# Mutating a minibinder against the DNA polymerase III chi subunit

The target was the chi subunit of DNA polymerase III.

Target sequence: MTEVLFYHLQRQPLEAVLPTLVEKSLERGWRVAIESPERERLAALDDHLWTYREESFLPHGTEADPDASSQPVVLTTSPDNPNDASVRFLVDGATLSVEAARYDRIVVLFDGNDDEALAEARGQWRVAREQGFDVTYWQQDERGRWQKKA

Starting binder sequence: SKNEIILKRLELYKKYYPVDLEFYDKLLKKLENGEEITEEDVEKFIEKYPEDKKKYEAILQIVKR

Computed backbone of the complex, before any changes:
Amino acid sequence: MTEVLFYHLQRQPLEAVLPTLVEKSLERGWRVAIESPERERLAALDDHLWTYREESFLPHGTEADPDASSQPVVLTTSPDNPNDASVRFLVDGATLSVEAARYDRIVVLFDGNDDEALAEARGQWRVAREQGFDVTYWQQDERGRWQKKA
Amino acid sequence: SKNEIILKRLELYKKYYPVDLEFYDKLLKKLENGEEITEEDVEKFIEKYPEDKKKYEAILQIVKR
Repeated sequence: MTEVLFYHLQRQPLEAVLPTLVEKSLERGWRVAIESPERERLAALDDHLWTYREESFLPHGTEADPDASSQPVVLTTSPDNPNDASVRFLVDGATLSVEAARYDRIVVLFDGNDDEALAEARGQWRVAREQGFDVTYWQQDERGRWQKKA
Repeated sequence: SKNEIILKRLELYKKYYPVDLEFYDKLLKKLENGEEITEEDVEKFIEKYPEDKKKYEAILQIVKR
């Protein structure tokens, strides 16, 4: 059954949180797709995944790359799944698609300091529960640890 | 060390982006011989393969440190 995890970003920006969560998915042998509807934002994430660590990077491609289907992580602006990912990250207001049940996990990261993003995430929460998915909600404590709140 | 960091990146690049093998092998050979990777070494490949600029710029930043 598909798990849908809602990560309330409050203490750290997306760029600080996303690479760590993707690393954990890759460590488990999973392939990952990251969806953002904003092309400029996706380009900035692409650059960030090359450089966020000095000695390492996240191996990835974009949906336009000819080798996208062979990459463990793919960045996309559409609901497509070019690399047959089992985990999908929805960022920057990307929403659940009709294909949501095909994934083992969907991770929604949203800016909890942005009232519009928060309202949209609440709407996506209701949609995910209505569809019968296993839905959980996460926030960081004051030490930066992710805690399940619901 | 700088050379160790570059080596680790090149091995991962070779694993995940094998179409650029000629580039990786040239730099890996310099590292094997104990030579320093220079800015010019990397900039040649950015000029030759501008579509891969992000990947090579990450190495260039390590070289500049």

All structures and binding outcomes described here were predicted by computation, and none was measured in an experiment.

## Helix 1 and the target loop around E55

The first variant carried R9N, in helix 1 of the binder, and was a better predicted binder than the starting design. With arginine here, the binder had no reliable placement on the target. With asparagine it had one, in which N9 made a hydrogen bond to the backbone of target E55 and rested against target F57. Arginine might seem the natural partner for an acidic loop, but a short, neutral amide probably fitted more easily close to the main chain. R9N was kept, and this variant became the best design so far.

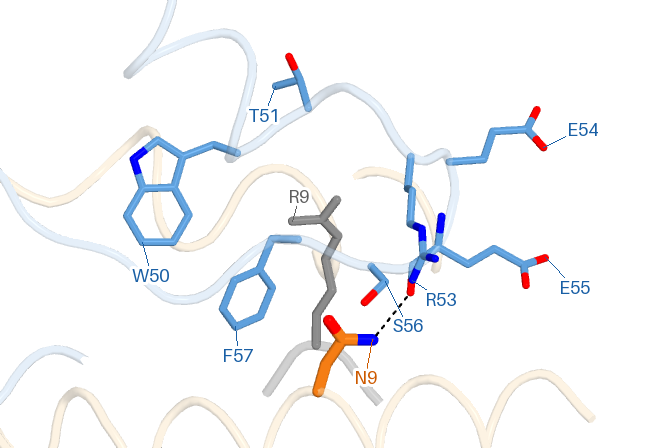
R9N is shown beside the target stretch that includes E55 and F57, with the old side chain in gray, the new one in orange and target residues in blue. These views use one predicted model apiece and draw its polar contacts as dashes; a bond that most other predictions lack is treated as absent in the text.

## The surface around target W50 and H60

The next variant combined Y17L, in the loop after helix 1, with K54F, in helix 4. It was predicted to bind far more weakly than the best design so far. Binder Y17 had lain against target W50, F57 and Q71 and made a hydrogen bond to the backbone of H60. Binder K54 had formed salt bridges with target D46 and D47 while leaning on W50. Both replacements were hydrophobic side chains unable to make those polar interactions, which may be why the binder no longer docked convincingly. This variant alone could not separate their effects.

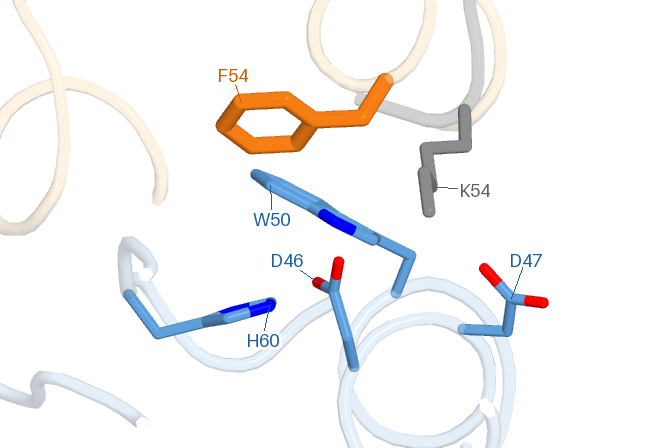
K54F is shown near target D46, D47 and W50, with the variant laid onto the earlier design's pose.

Y17L was then tried by itself, and it too gave a far poorer predicted binder. Even with binder K54 intact, no dependable binding mode remained, so this mutation was enough to do the damage. Leucine likely could neither match the tyrosine ring against target W50, F57 and Q71 nor replace its hydrogen bond to H60.

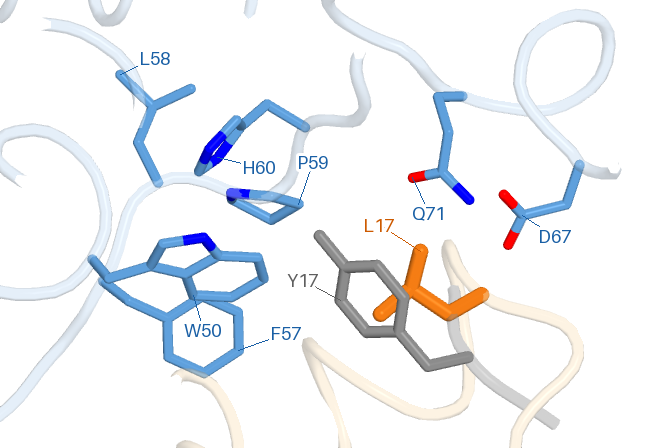
Y17L is shown among target W50, F57, H60 and Q71, with the variant superimposed on the earlier design's pose.

## Helices 1 and 4 along the target's D46 to F57 stretch

L12Y, in helix 1, was computed to be strongly unfavorable. Binder L12 had sat against target F57, and with tyrosine in its place the complex had no well-defined arrangement. Aromatic rings often pair well, but this site may have lacked room for a longer, more rigid side chain with a polar tip.

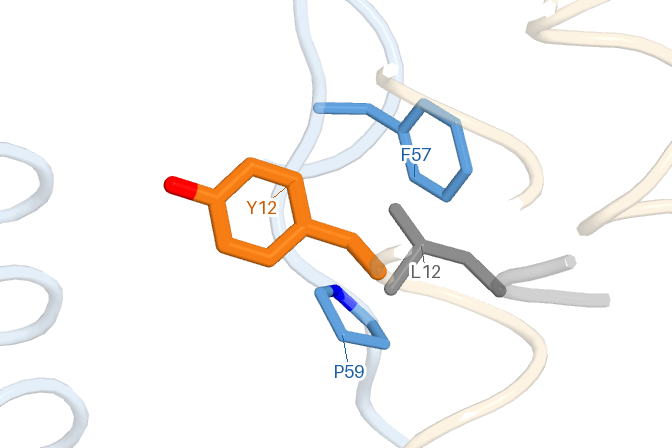
L12Y is shown with target F57 and P59.

Nearer the start of the same helix, I5K made the design a much poorer predicted binder. Binder I5 had packed against target E55. Lysine could in principle have formed a salt bridge with that glutamate, yet the binder's position became uncertain. A glutamate has a nonpolar stem as well as a charged end, and the contact here may have depended more on shape than on charge.

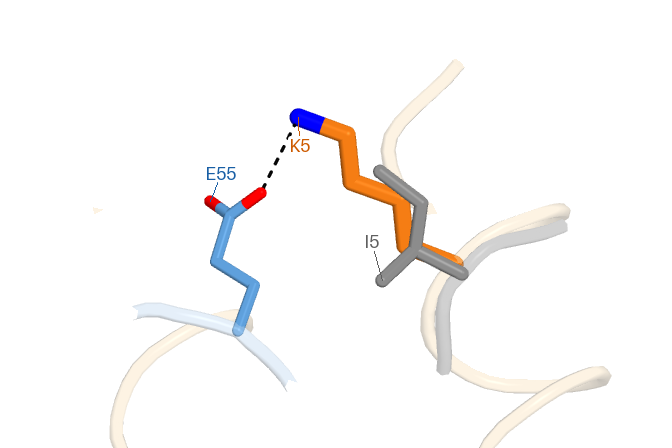
I5K is shown next to target E55.

A variant with two helix 4 mutations, K54E and A58L, was predicted to bind much more weakly. It had no clear docking position. K54E put a negative charge where lysine had paired with target D46 and D47 and touched W50, so repulsion was a plausible cause. A58L added bulk where alanine had only grazed target W50 and F57. Either mutation, or both, could have been responsible.

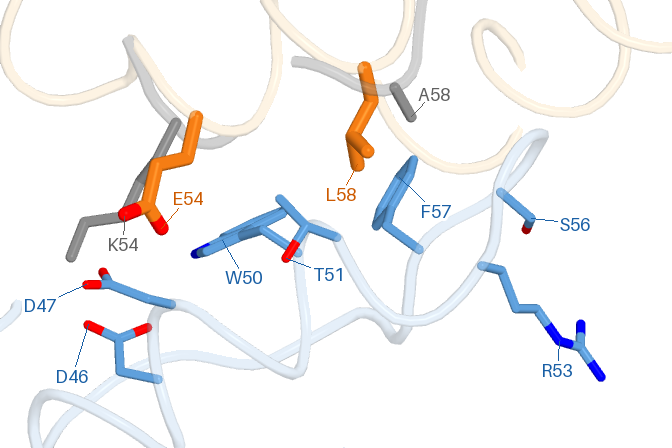
K54E and A58L are shown near target D46, D47, W50 and F57, with the variant placed on the earlier design's pose.

Back in helix 1, Y13I produced a far better predicted binder. Both the old tyrosine and the new isoleucine packed against target F57. Elsewhere, binder N9 stopped touching F57, and binder I62 lost its contact with target E55. These contacts did not explain so large a gain, although a compact, nonpolar side chain may have let the helix sit more comfortably over the phenylalanine ring. The best design so far now carried R9N and Y13I.

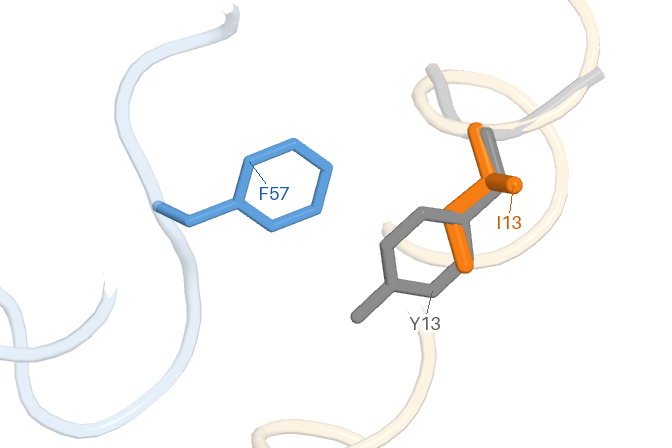
Y13I is shown against target F57.

## Helix 1 and the loop that follows it

The pair I5V and Y16V, toward opposite ends of helix 1, was computed to be highly unfavorable relative to the new best design. The binder no longer settled into a reliable position. Its Y16 had covered target P59 and P72 and made a hydrogen bond through its own backbone to target Q71, while its I5 had touched target E55. Aromatic rings stack well on prolines, and valine offers much less surface for that. Shortening I5 could also have mattered, so the loss could not be assigned to Y16V alone.

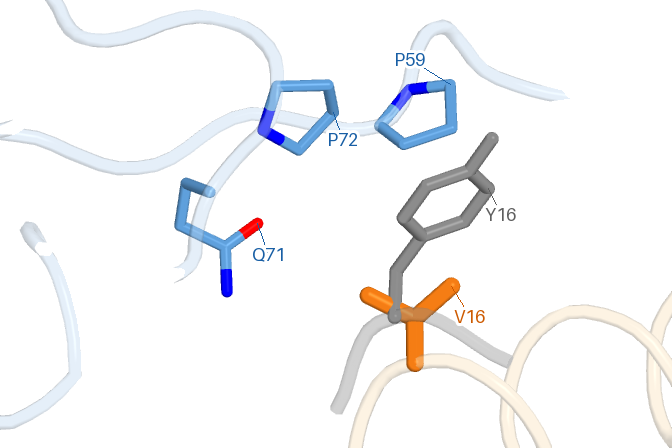
Y16V is shown with target P59, Q71 and P72, with the variant overlaid on the earlier design's pose.

With Y17F, in the adjoining loop, the design was predicted to bind far more weakly. In the best design so far, binder Y17 lay against target W50, F57 and H60 and hydrogen-bonded to the H60 backbone. Phenylalanine kept the ring and lacked only the hydroxyl, yet the modelled complex lost its definition. This suggested that the hydroxyl and its hydrogen bond were central to locating the binder.

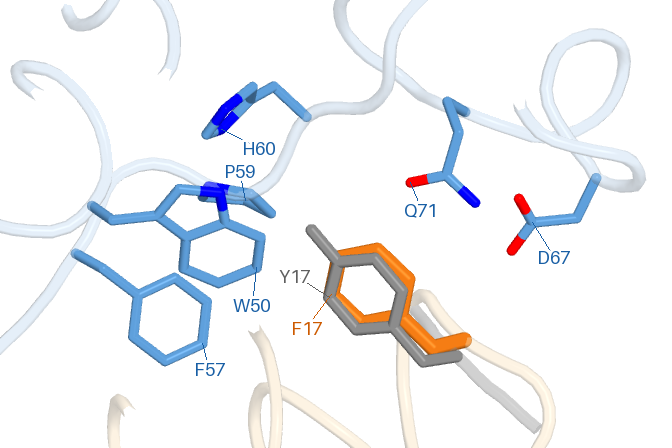
Y17F is shown among target W50, F57, P59 and H60.

Y17E, at the same position, also gave a far poorer predicted binder, with no trustworthy placement on the target. Glutamate is polar, but it is shorter than tyrosine, normally cannot donate a hydrogen bond from its side chain, and has no ring to lay against target W50 and F57. Together, the leucine, phenylalanine and glutamate variants implied that this site needed both the ring and the hydroxyl it holds in place.

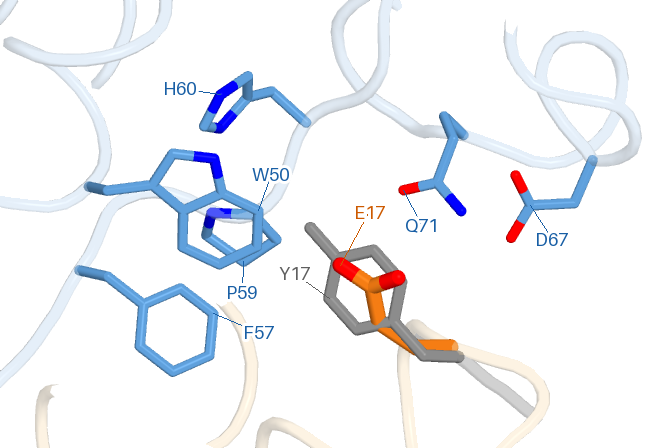
Y17E is shown near target W50, F57, H60 and D67, with the variant laid onto the earlier design's pose.

## Helix 4 and the binder's tail

K54W and A58Q, made together in helix 4, were computed to be very unfavorable. Binder K54 had formed a salt bridge with target D46 and rested on W50, and binder A58 had fitted against target S56. After the mutations, no convincing complex emerged. Tryptophan removed a positive charge beside an acidic patch and both replacements added bulk, but their separate costs were unknown.

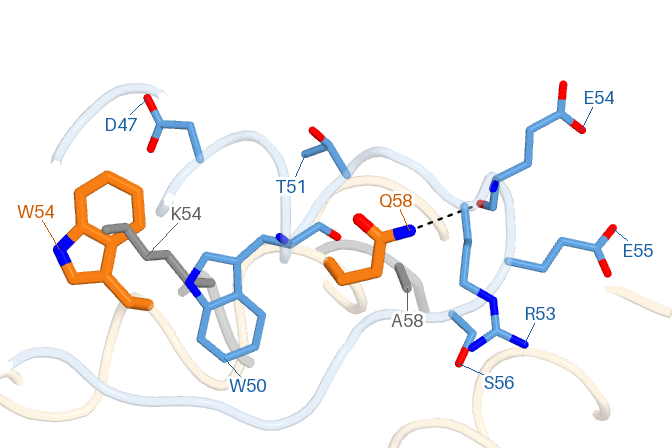
K54W and A58Q are shown with target residues including D47, W50 and S56.

Another variant paired K55W, in helix 4, with R65Y, at the binder's C terminus, and was a much poorer predicted binder. This one did keep a defined position. Tryptophan touched target W50, as lysine had. Binder R65 had formed salt bridges with target E54 and E55 and packed against E55, whereas tyrosine hydrogen-bonded to E54 and rested on it. Binder A58 also shifted from target S56 to W50 and F57, and binder N9 regained contact with F57. Losing the charge pairing was a plausible cost, though the tryptophan may have contributed too.

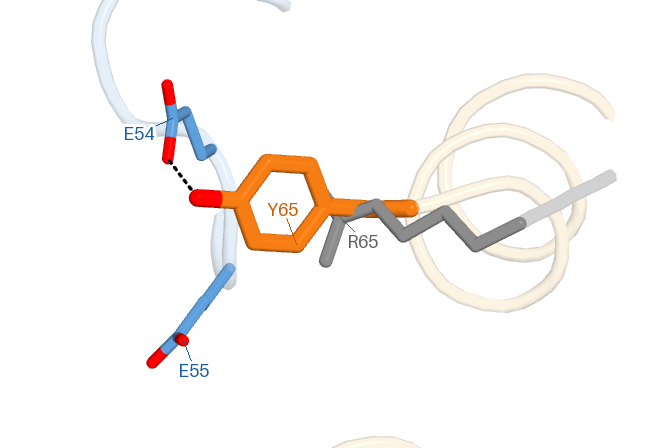
R65Y is shown beside target E54 and E55.

A58H, alone in helix 4, left predicted binding about the same. Where alanine had simply touched target S56, histidine made hydrogen bonds to the backbone of target W50, R53, E54 and S56 and packed along E54 through F57. The position could therefore hold a larger residue, but the added contacts brought no clear benefit. Perhaps the cost of stripping water from the polar groups offset the new bonds. The mutation was not carried forward.

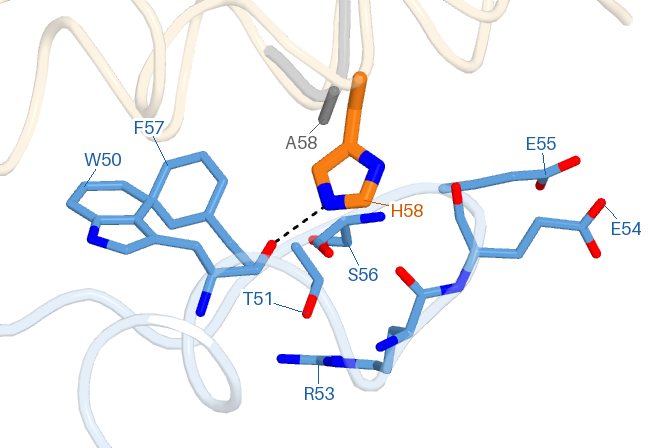
A58H is shown with the target stretch that includes W50, R53, E54 and S56.

## Around the target's W50 to P59 segment

L12V, in helix 1, was predicted to weaken binding greatly. Valine still touched target F57 and P59, as leucine had, but the surrounding contacts moved. Binder Y17 lost target F57, binder A58 traded target S56 for W50, and binder N9 and P18 picked up target F57 and D67, respectively. The shorter side chain may have changed how the helix sat, and valine is also less suited to helices. Since the larger tyrosine had fared badly too, leucine appeared to have the size and shape this site needed.

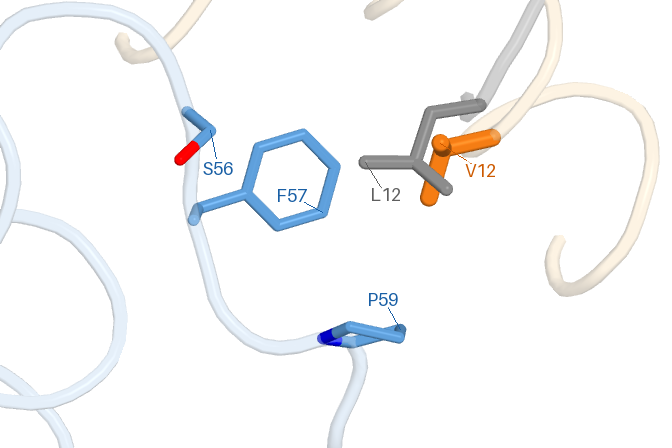
L12V is shown with target S56, F57 and P59.

The variant combining D25E, in helix 2, with Q61R, in helix 4, was predicted to bind more tightly than the best design so far. Binder position 25 made no consistent contact with the target before or after. Binder Q61 had made none either, but arginine reached the backbone of target W50, R53, E54 and S56 and hydrogen-bonded to it. Meanwhile, binder K54 lost its salt bridge with target D46.

Arginine's long side chain ends in a group well suited to donating hydrogen bonds to clustered backbone carbonyls. That made Q61R the likelier source of the gain, although it was never tested alone, and A58H had reached the same backbone without a clear benefit. Both mutations joined R9N and Y13I in the best design so far.

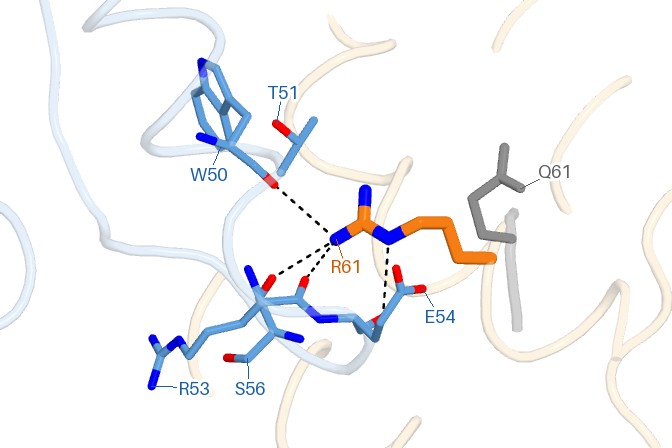
Q61R is shown with target W50, R53, E54 and S56.

I5N, in helix 1, gave a far poorer predicted binder. Asparagine kept isoleucine's contact with target E55 and added a hydrogen bond to it. Binder N9 and K55 gained contacts with target F57 and W50, respectively, while binder L12 lost target P59 and binder A58 lost target S56. As with I5K, a polar side chain was a poor substitute, suggesting that isoleucine's nonpolar bulk helped to seat or stabilize the helix.

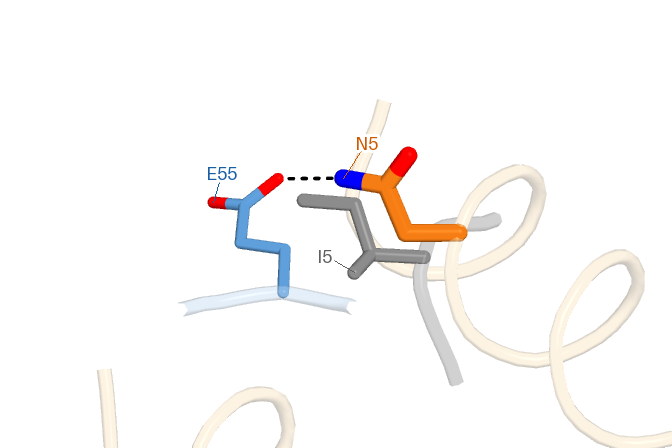
I5N is shown next to target E55.

## The interface as a whole

The best design overall carried R9N, Y13I, D25E and Q61R. It was a far better predicted binder than the starting design, and its interface was modelled with confidence.

Final binder sequence: SKNEIILKNLELIKKYYPVDLEFYEKLLKKLENGEEITEEDVEKFIEKYPEDKKKYEAILRIVKR

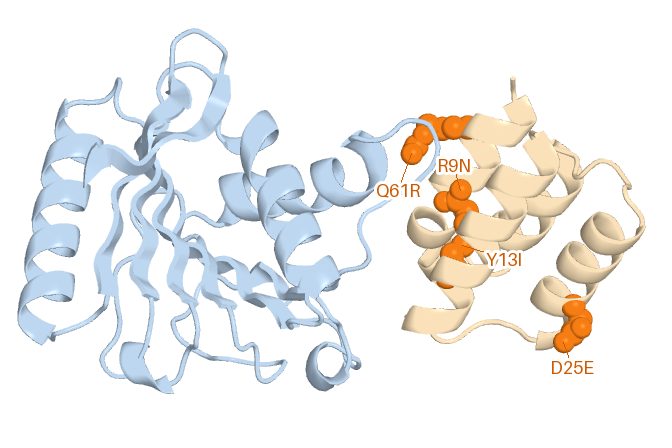
The final complex is shown with the target in pale blue, the binder in pale orange and the side chains that differ from the start as orange spheres.

The predictions favored a binder that covered target F57 and P59 with medium-sized aliphatic side chains: leucine at binder position 12 and, against F57, isoleucine at 13. They favored tyrosine at 17, with its ring against target W50 and F57 and a hydrogen bond to the H60 backbone. Beside target E55, they preferred a nonpolar isoleucine at binder position 5 and a short, backbone-binding asparagine at 9.

Other preferences were less certain because they came from paired mutations. The favored design had Y16 over target P59 and P72, K54 paired with target D47, R65 paired with target E55, and R61 reaching the target backbone between W50 and S56. Binder position 58 accepted alanine or histidine, although histidine was tried only before R61 was introduced.

The predictions argued against replacing binder Y17, even with phenylalanine, against resizing L12, and against polar residues at position 5. More tentatively, they discouraged removing the positive charges that faced the target's acidic residues. On this target, they favored side chains that fitted their sites over those that merely added contacts.